Scientist: The target is an ABC transporter substrate-binding protein from the Acinetobacter calcoaceticus/baumannii complex: AWESAICVNKVELEKRKLPIPKTWEVLTNPNYKNLIVMPNPASSGTGYLDVTAWMQIWGEKQAWDYMQALDQNISQYPHSGSKPCKRAAQGEIPIGISFGYPA

The starting nanobody, numbered sequentially along its chain, is: EVQLAESGGGLVEPGGSLRLSCAASGRISSIYIMGWGRQAPGKQRELVATIDTDGDTNYVDSVKGRFTISRDNAKNTVYLQMNSLKPEDTAVYYCNAVTDRSPTRFTESWGQGTQVTVSS

Structure prediction before any mutation:
């Protein structure tokens, strides 16, 4: 089953004195600048599904507004859907985005 | 511009199988993601499966284990093998393609749709 859409390295967040994000919306806070890795929505099915899920939840305009705001905090958009969470687990960045429906 | 042509829809009994096909033409070198969505009566269209250029696939939970997306690069064709079909799978199924490389803006192309009806 698909579990979580946000992968967090708690140690890396603690080093930076940053809170654990609890919602999608807080990821747009500038305190997370360059600390998030997301699969490229235009070339990774995982990233594409994330954006389309946001469209279903918030509507098309709001999802694109969110993506535009989130972009300011994204350090890399890898093609692979699995790299963001792997990089978070390895401590390369504190936050990786994966695919999942919000519960 | 990318053109998408679906085929393979029809009427099938619960538990049955169908294989949908989608042939892509036009500016196919710009396609990075292909997929299938569906729209049931009175509902929003939802993506159900995707496949990217590396062959990586994704499925929504409601179809995982029952549907398989695949790609034949020689024919520029994407398939959706649908097994163990249920009445709730009844929908118009649309092929789609994503062609823009921008992570904060992409362009979707959608086909005309093919009807799948699961009824006894």

Colleague: All the structures and binding effects here come from computation, with no measurement behind them.

Scientist: What does D52N+D54G+D100W do to the starting nanobody?

Colleague: It is predicted to weaken binding greatly. In the binder's CDR2, Asp52 originally grazes target Ser43, Ser44, Gly45 and His79, and Asp54 has no steady contact. Asp100 in CDR3 just reaches target Ala42. The variant cannot be placed reliably, and those faint contacts don't explain so large a loss.

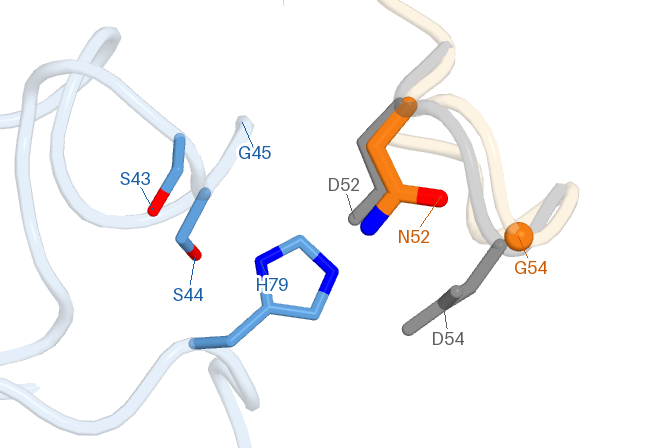
D52N and D54G are laid onto the earlier pose, with old side chains gray, new ones orange, and target Ser43, Ser44, Gly45 and His79 blue. In every panel, a dashed line is a polar contact in that particular model; the text goes by what most predictions agree on, which may be fewer bonds.

Scientist: How about V98I+D100E+R105T, all in CDR3?

Colleague: Predicted binding is sharply reduced. Binder Val98 sits against target Ala42 and Tyr48, while binder Asp100 and Arg105 only brush the surface. Isoleucine might crowd a spot that fits valine, but without a dependable model of the new complex, no single swap can be blamed.

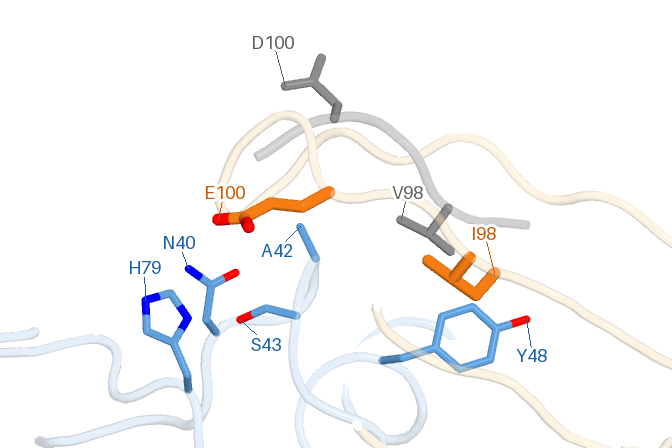
V98I and D100E are shown near target Asn40, Ala42, Ser43, Tyr48 and His79.

Scientist: And D52G+N58E+E108T?

Colleague: That design is disfavored by the calculation, and its placement is uncertain. Beforehand, binder Asn58 rests on target Leu49, and binder Glu108 both lies against and hydrogen-bonds to target Tyr48. Threonine may be too short to keep that bond, though the new charge at 58 or the flexible glycine could also matter.

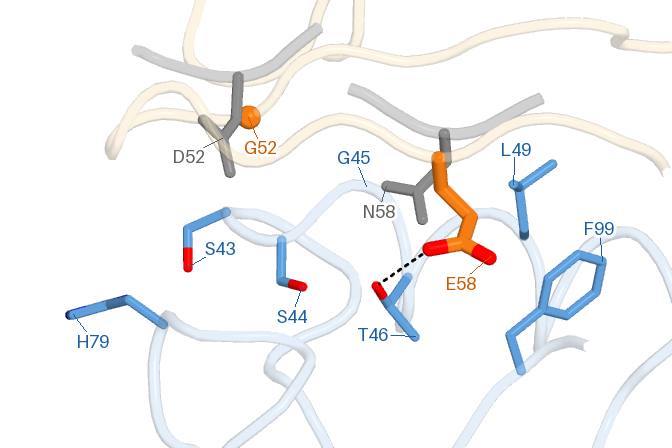
N58E and D52G appear with target Ser43, Ser44, Gly45, Thr46 and Leu49.

Scientist: What happens with D54N+N58Q+F106L?

Colleague: It is predicted to be deleterious, so the start remains the running best. Phe106 in CDR3 nestles among target Pro41, Ala42, Tyr48, Val51 and Trp64, a largely hydrophobic patch. Leucine would plausibly cover it less well than a flat ring. However, the CDR2 swaps come with it, and the variant has no trustworthy pose.

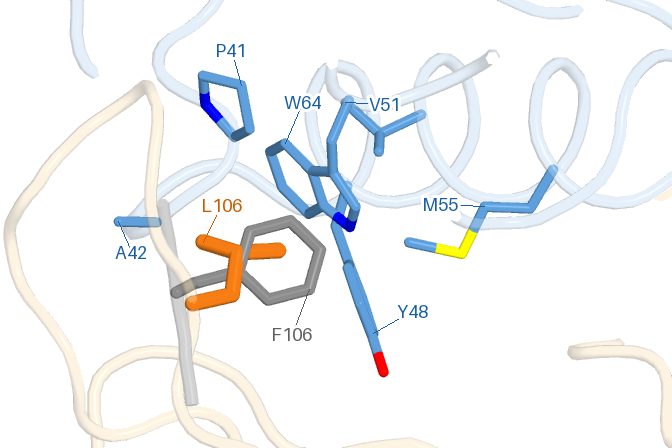
F106L is shown among target Pro41, Ala42, Tyr48, Val51, Met55 and Trp64.

Scientist: What about D100P?

Colleague: This swap is predicted to strengthen binding, and it gives the new running best. Proline only grazes target Ala42, as aspartate does, but other contacts shift. Binder Pro103 gains a backbone hydrogen bond to target Asn40 and leaves target Tyr77. Binder Thr104 moves from target Met67 to Tyr77, and binder Ile33 trades target Ala42 for Gly45. Proline restricts the backbone, so it may help by shaping CDR3.

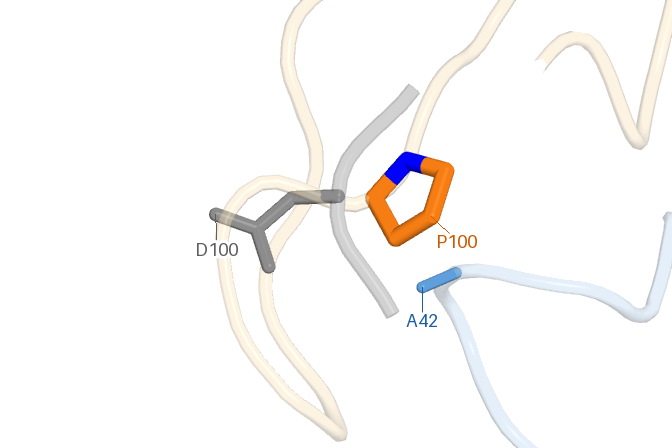
D100P is shown beside target Ala42.

Scientist: With Pro100 carried forward, how does Y32N+D52Y+N58R fare?

Colleague: The calculation strongly disfavors it. In the running best, Tyr32 in CDR1 contacts target Ser43, and binder Asn58 hydrogen-bonds to target Thr46 while touching Leu49. Tyrosine at 52 and arginine at 58 might be too bulky for this region, but the variant yields no clear binding geometry to support that idea.

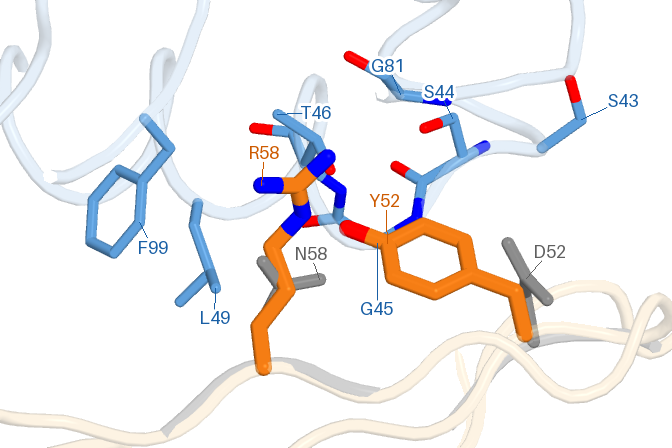
D52Y and N58R are laid onto the earlier pose near target Ser43, Ser44, Gly45, Thr46 and Leu49.

Scientist: What comes of T50S+P100F+P103L?

Colleague: It is predicted to be highly deleterious. Thr50 in CDR2 lies against target Tyr48 and Leu49, and serine lacks its methyl group. The design also replaces two CDR3 prolines, including Pro103, whose backbone bonds to target Asn40. A looser loop and thinner packing are both possible causes, since the new arrangement is unresolved.

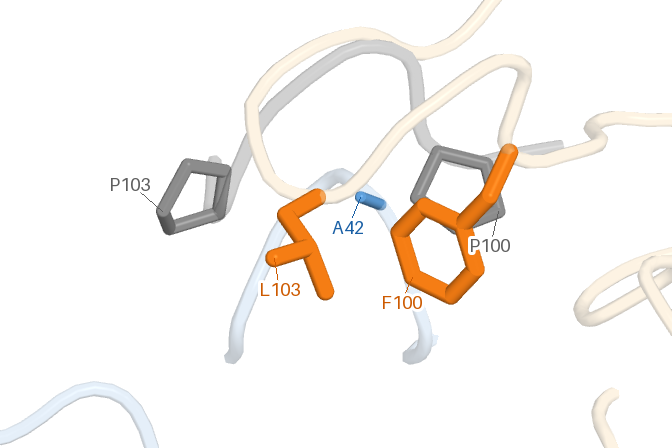
P103L and P100F are overlaid on the earlier pose with target Ala42.

Scientist: And I33T+T50A+D52P?

Colleague: Predicted binding falls steeply. Ile33 in CDR1 spans target Ser43, Ser44, Gly45 and Tyr48, and binder Thr50 meets that same tyrosine. Shrinking both probably strips nonpolar surface from around its ring, while proline could distort CDR2. No reliable pose emerges, and the effects can't be separated.

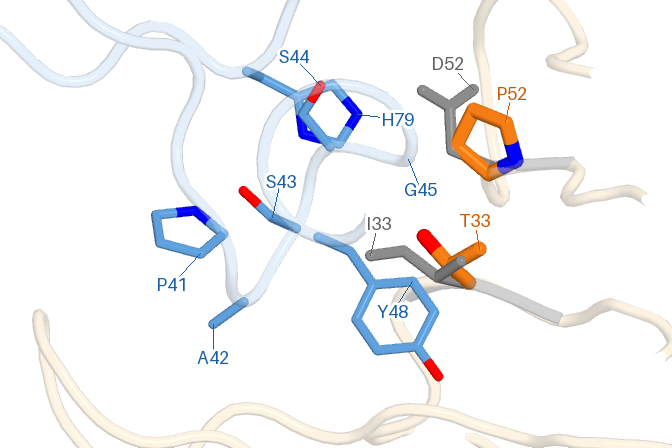
I33T and D52P are laid onto the earlier pose near target Ser43, Ser44, Gly45 and Tyr48.

Scientist: What does F106Y do?

Colleague: It is predicted to be about neutral, so the running best keeps phenylalanine. Tyrosine retains the contacts with target Pro41, Ala42, Tyr48, Val51 and Trp64, and loses the one phenylalanine now makes with Met55. The patch seems to tolerate an added hydroxyl on the same ring.

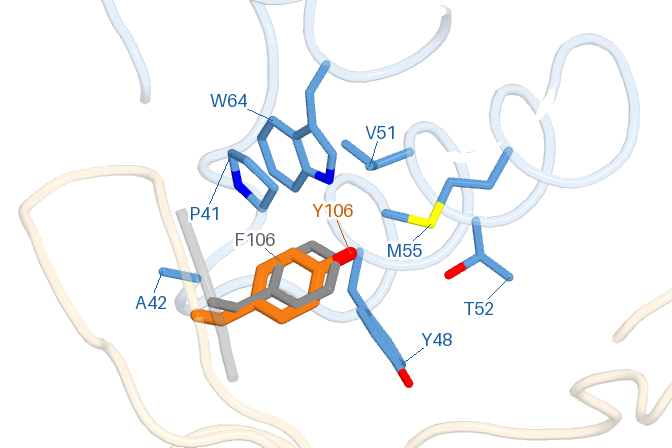
F106Y is drawn with target Pro41, Ala42, Tyr48, Val51, Met55 and Trp64.

Scientist: And next door, R105L?

Colleague: Predicted binding is reduced. Both arginine and leucine lie against target Trp64, but the neighboring binder Phe106 loses target Met55. Arginine can offer an aromatic ring a long chain and a positive charge, so leucine may make a poorer version of the contact or shift the loop.

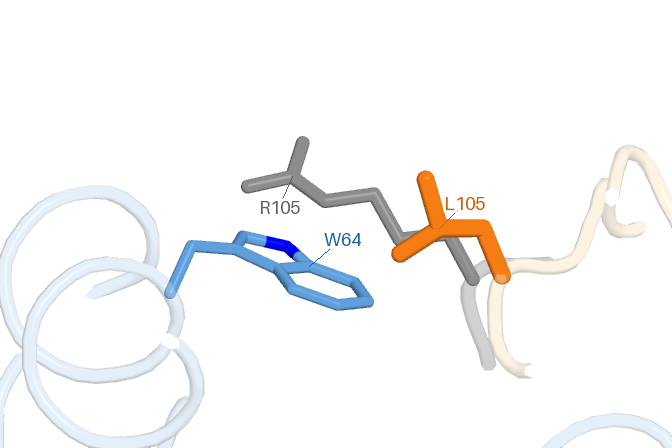
R105L is shown next to target Trp64.

Scientist: How does Y32R turn out?

Colleague: It is predicted to be beneficial, and joins D100P in the running best. Arginine in CDR1 contacts target Ser43 just as tyrosine does, while binder Pro100 now settles against target Ala42. The flexible side chain may let the loops seat more closely, though its own contacts don't explain the gain.

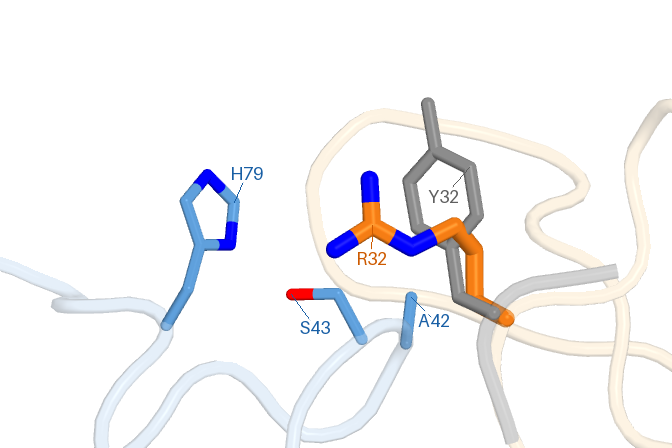
Y32R appears with target Ala42, Ser43 and His79.

Scientist: On that background, what about F106H?

Colleague: It is predicted to weaken binding substantially. Histidine keeps target Ala42 and Tyr48 but loses Pro41, Val51, Met55 and Trp64, and binder Thr104 also comes away from target Pro41. Given that tyrosine is tolerated, the likely problem is that histidine's smaller, more polar ring covers this hydrophobic patch poorly.

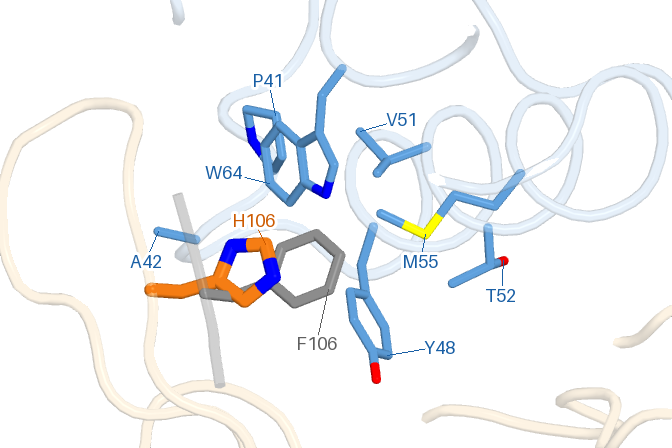
F106H is shown among target Pro41, Ala42, Tyr48, Val51, Met55 and Trp64.

Scientist: What is the result of D54E+T57I+F106Y?

Colleague: Predicted binding is improved, and all three swaps enter the running best. Binder Glu54 reaches target His79, where the shorter aspartate has no steady contact, and binder Asp56 gains a hydrogen bond to the backbone of target Gly81. Binder position 57 makes no lasting contact either way. The new Tyr106 holds target Pro41, Ala42, Tyr48 and Trp64 but gives up Val51 and Met55. Since F106Y alone is neutral on the earlier background, the CDR2 swaps may supply the gain, but neither is isolated.

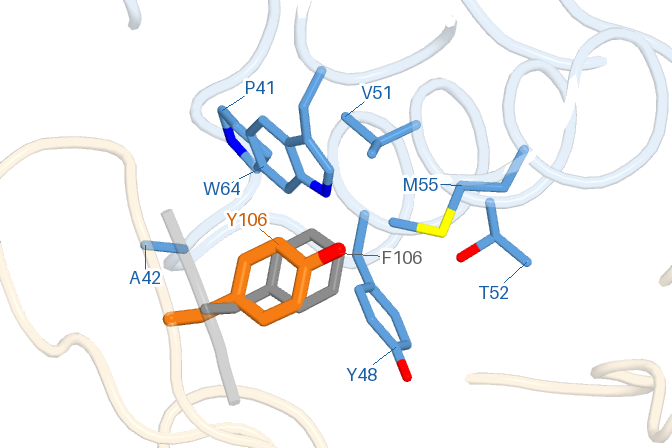
F106Y appears with target Pro41, Ala42, Tyr48, Val51, Met55 and Trp64.

Scientist: What does N58P do from there?

Colleague: It is heavily disfavored by the calculation. Proline still touches target Leu49 and picks up Gly45, but the asparagine's hydrogen bond to target Thr46 disappears. Proline has neither a polar side chain nor a backbone NH, so the cost may reflect both that lost bond and strain in CDR2.

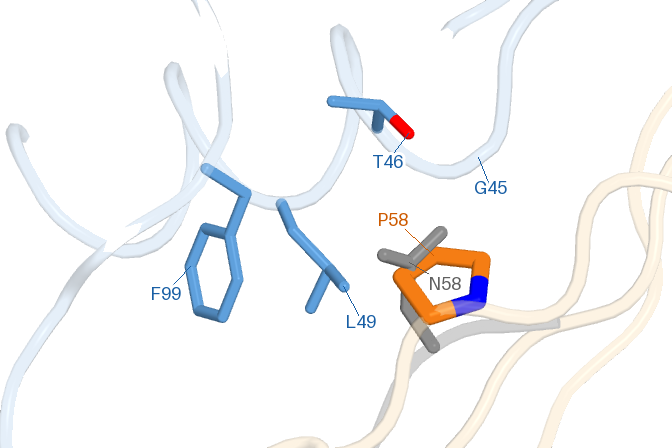
N58P is drawn with target Gly45, Thr46, Leu49 and Phe99.

Scientist: And E108L?

Colleague: Predicted binding is greatly reduced. Glu108 in CDR3 rests against target Tyr48 and hydrogen-bonds to it, whereas the leucine variant cannot be positioned with confidence. Leucine offers similar bulk but no side-chain acceptor, which suggests that the polar bond matters. The earlier design containing E108T fits that reading.

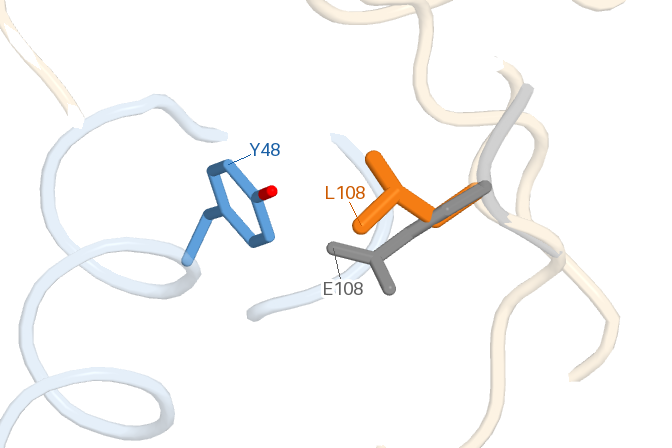
E108L is shown beside target Tyr48.

Scientist: How about T104I?

Colleague: Predicted binding is essentially unchanged, so threonine stays. Isoleucine at this CDR3 position keeps target Pro41 and Tyr77 and adds Met67. A hydrophobic side chain suits those neighbors, but the extra contact brings no evident advantage.

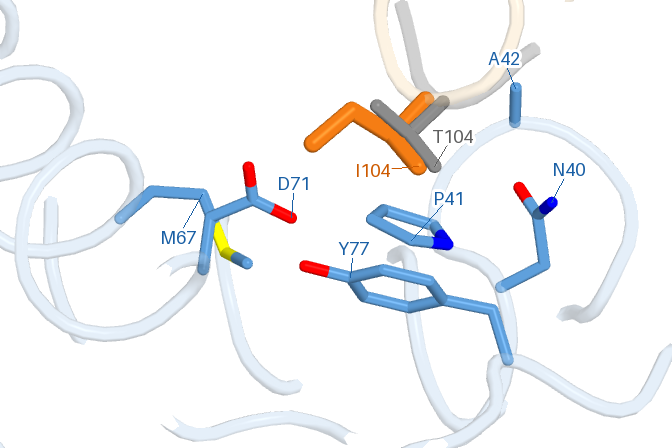
T104I appears with target Asn40, Pro41, Ala42, Met67, Asp71 and Tyr77.

Scientist: Which design is best overall?

Colleague: It is Y32R+D54E+T57I+D100P+F106Y, which has a confidently modelled interface and is predicted to bind far better than the start: EVQLAESGGGLVEPGGSLRLSCAASGRISSIRIMGWGRQAPGKQRELVATIDTEGDINYVDSVKGRFTISRDNAKNTVYLQMNSLKPEDTAVYYCNAVTPRSPTRYTESWGQGTQVTVSS

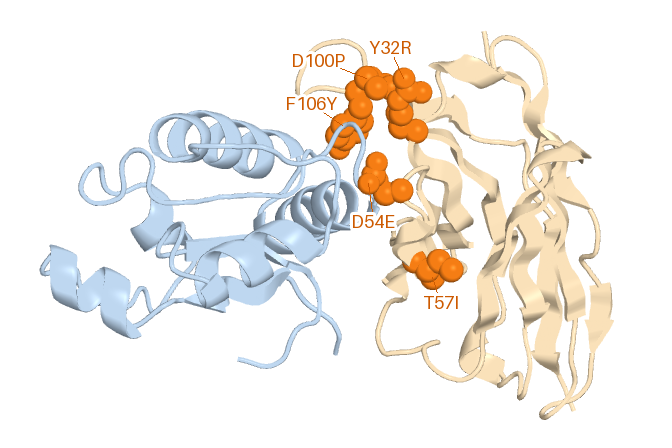
The whole final complex shows the target in pale blue, the binder in pale orange, and side chains that differ from the start as orange spheres.

Scientist: So what does this target want from a binder?

Colleague: The predictions favor surrounding target Tyr48. Binder Ile33, Leu47, Thr50 and Val98 supply nonpolar packing, while Asn96 and Glu108 supply hydrogen bonds. At binder position 106, phenylalanine or tyrosine suits the hydrophobic patch that includes target Pro41 and Trp64.

Elsewhere on the binder, they favor proline at 100, arginine over tyrosine at 32, and arginine over leucine at 105. The preferred CDR2 contacts are largely polar: Asp52, Asp56 and Asn58 hydrogen-bond to target Gly45, Gly81 and Thr46 respectively, and binder Glu54 meets target His79.

They argue most clearly against histidine at binder position 106, proline at 58 and leucine at 108. Shrinking binder Ile33 or Thr50 and replacing Asp52 also look risky, though that evidence comes only from combined swaps.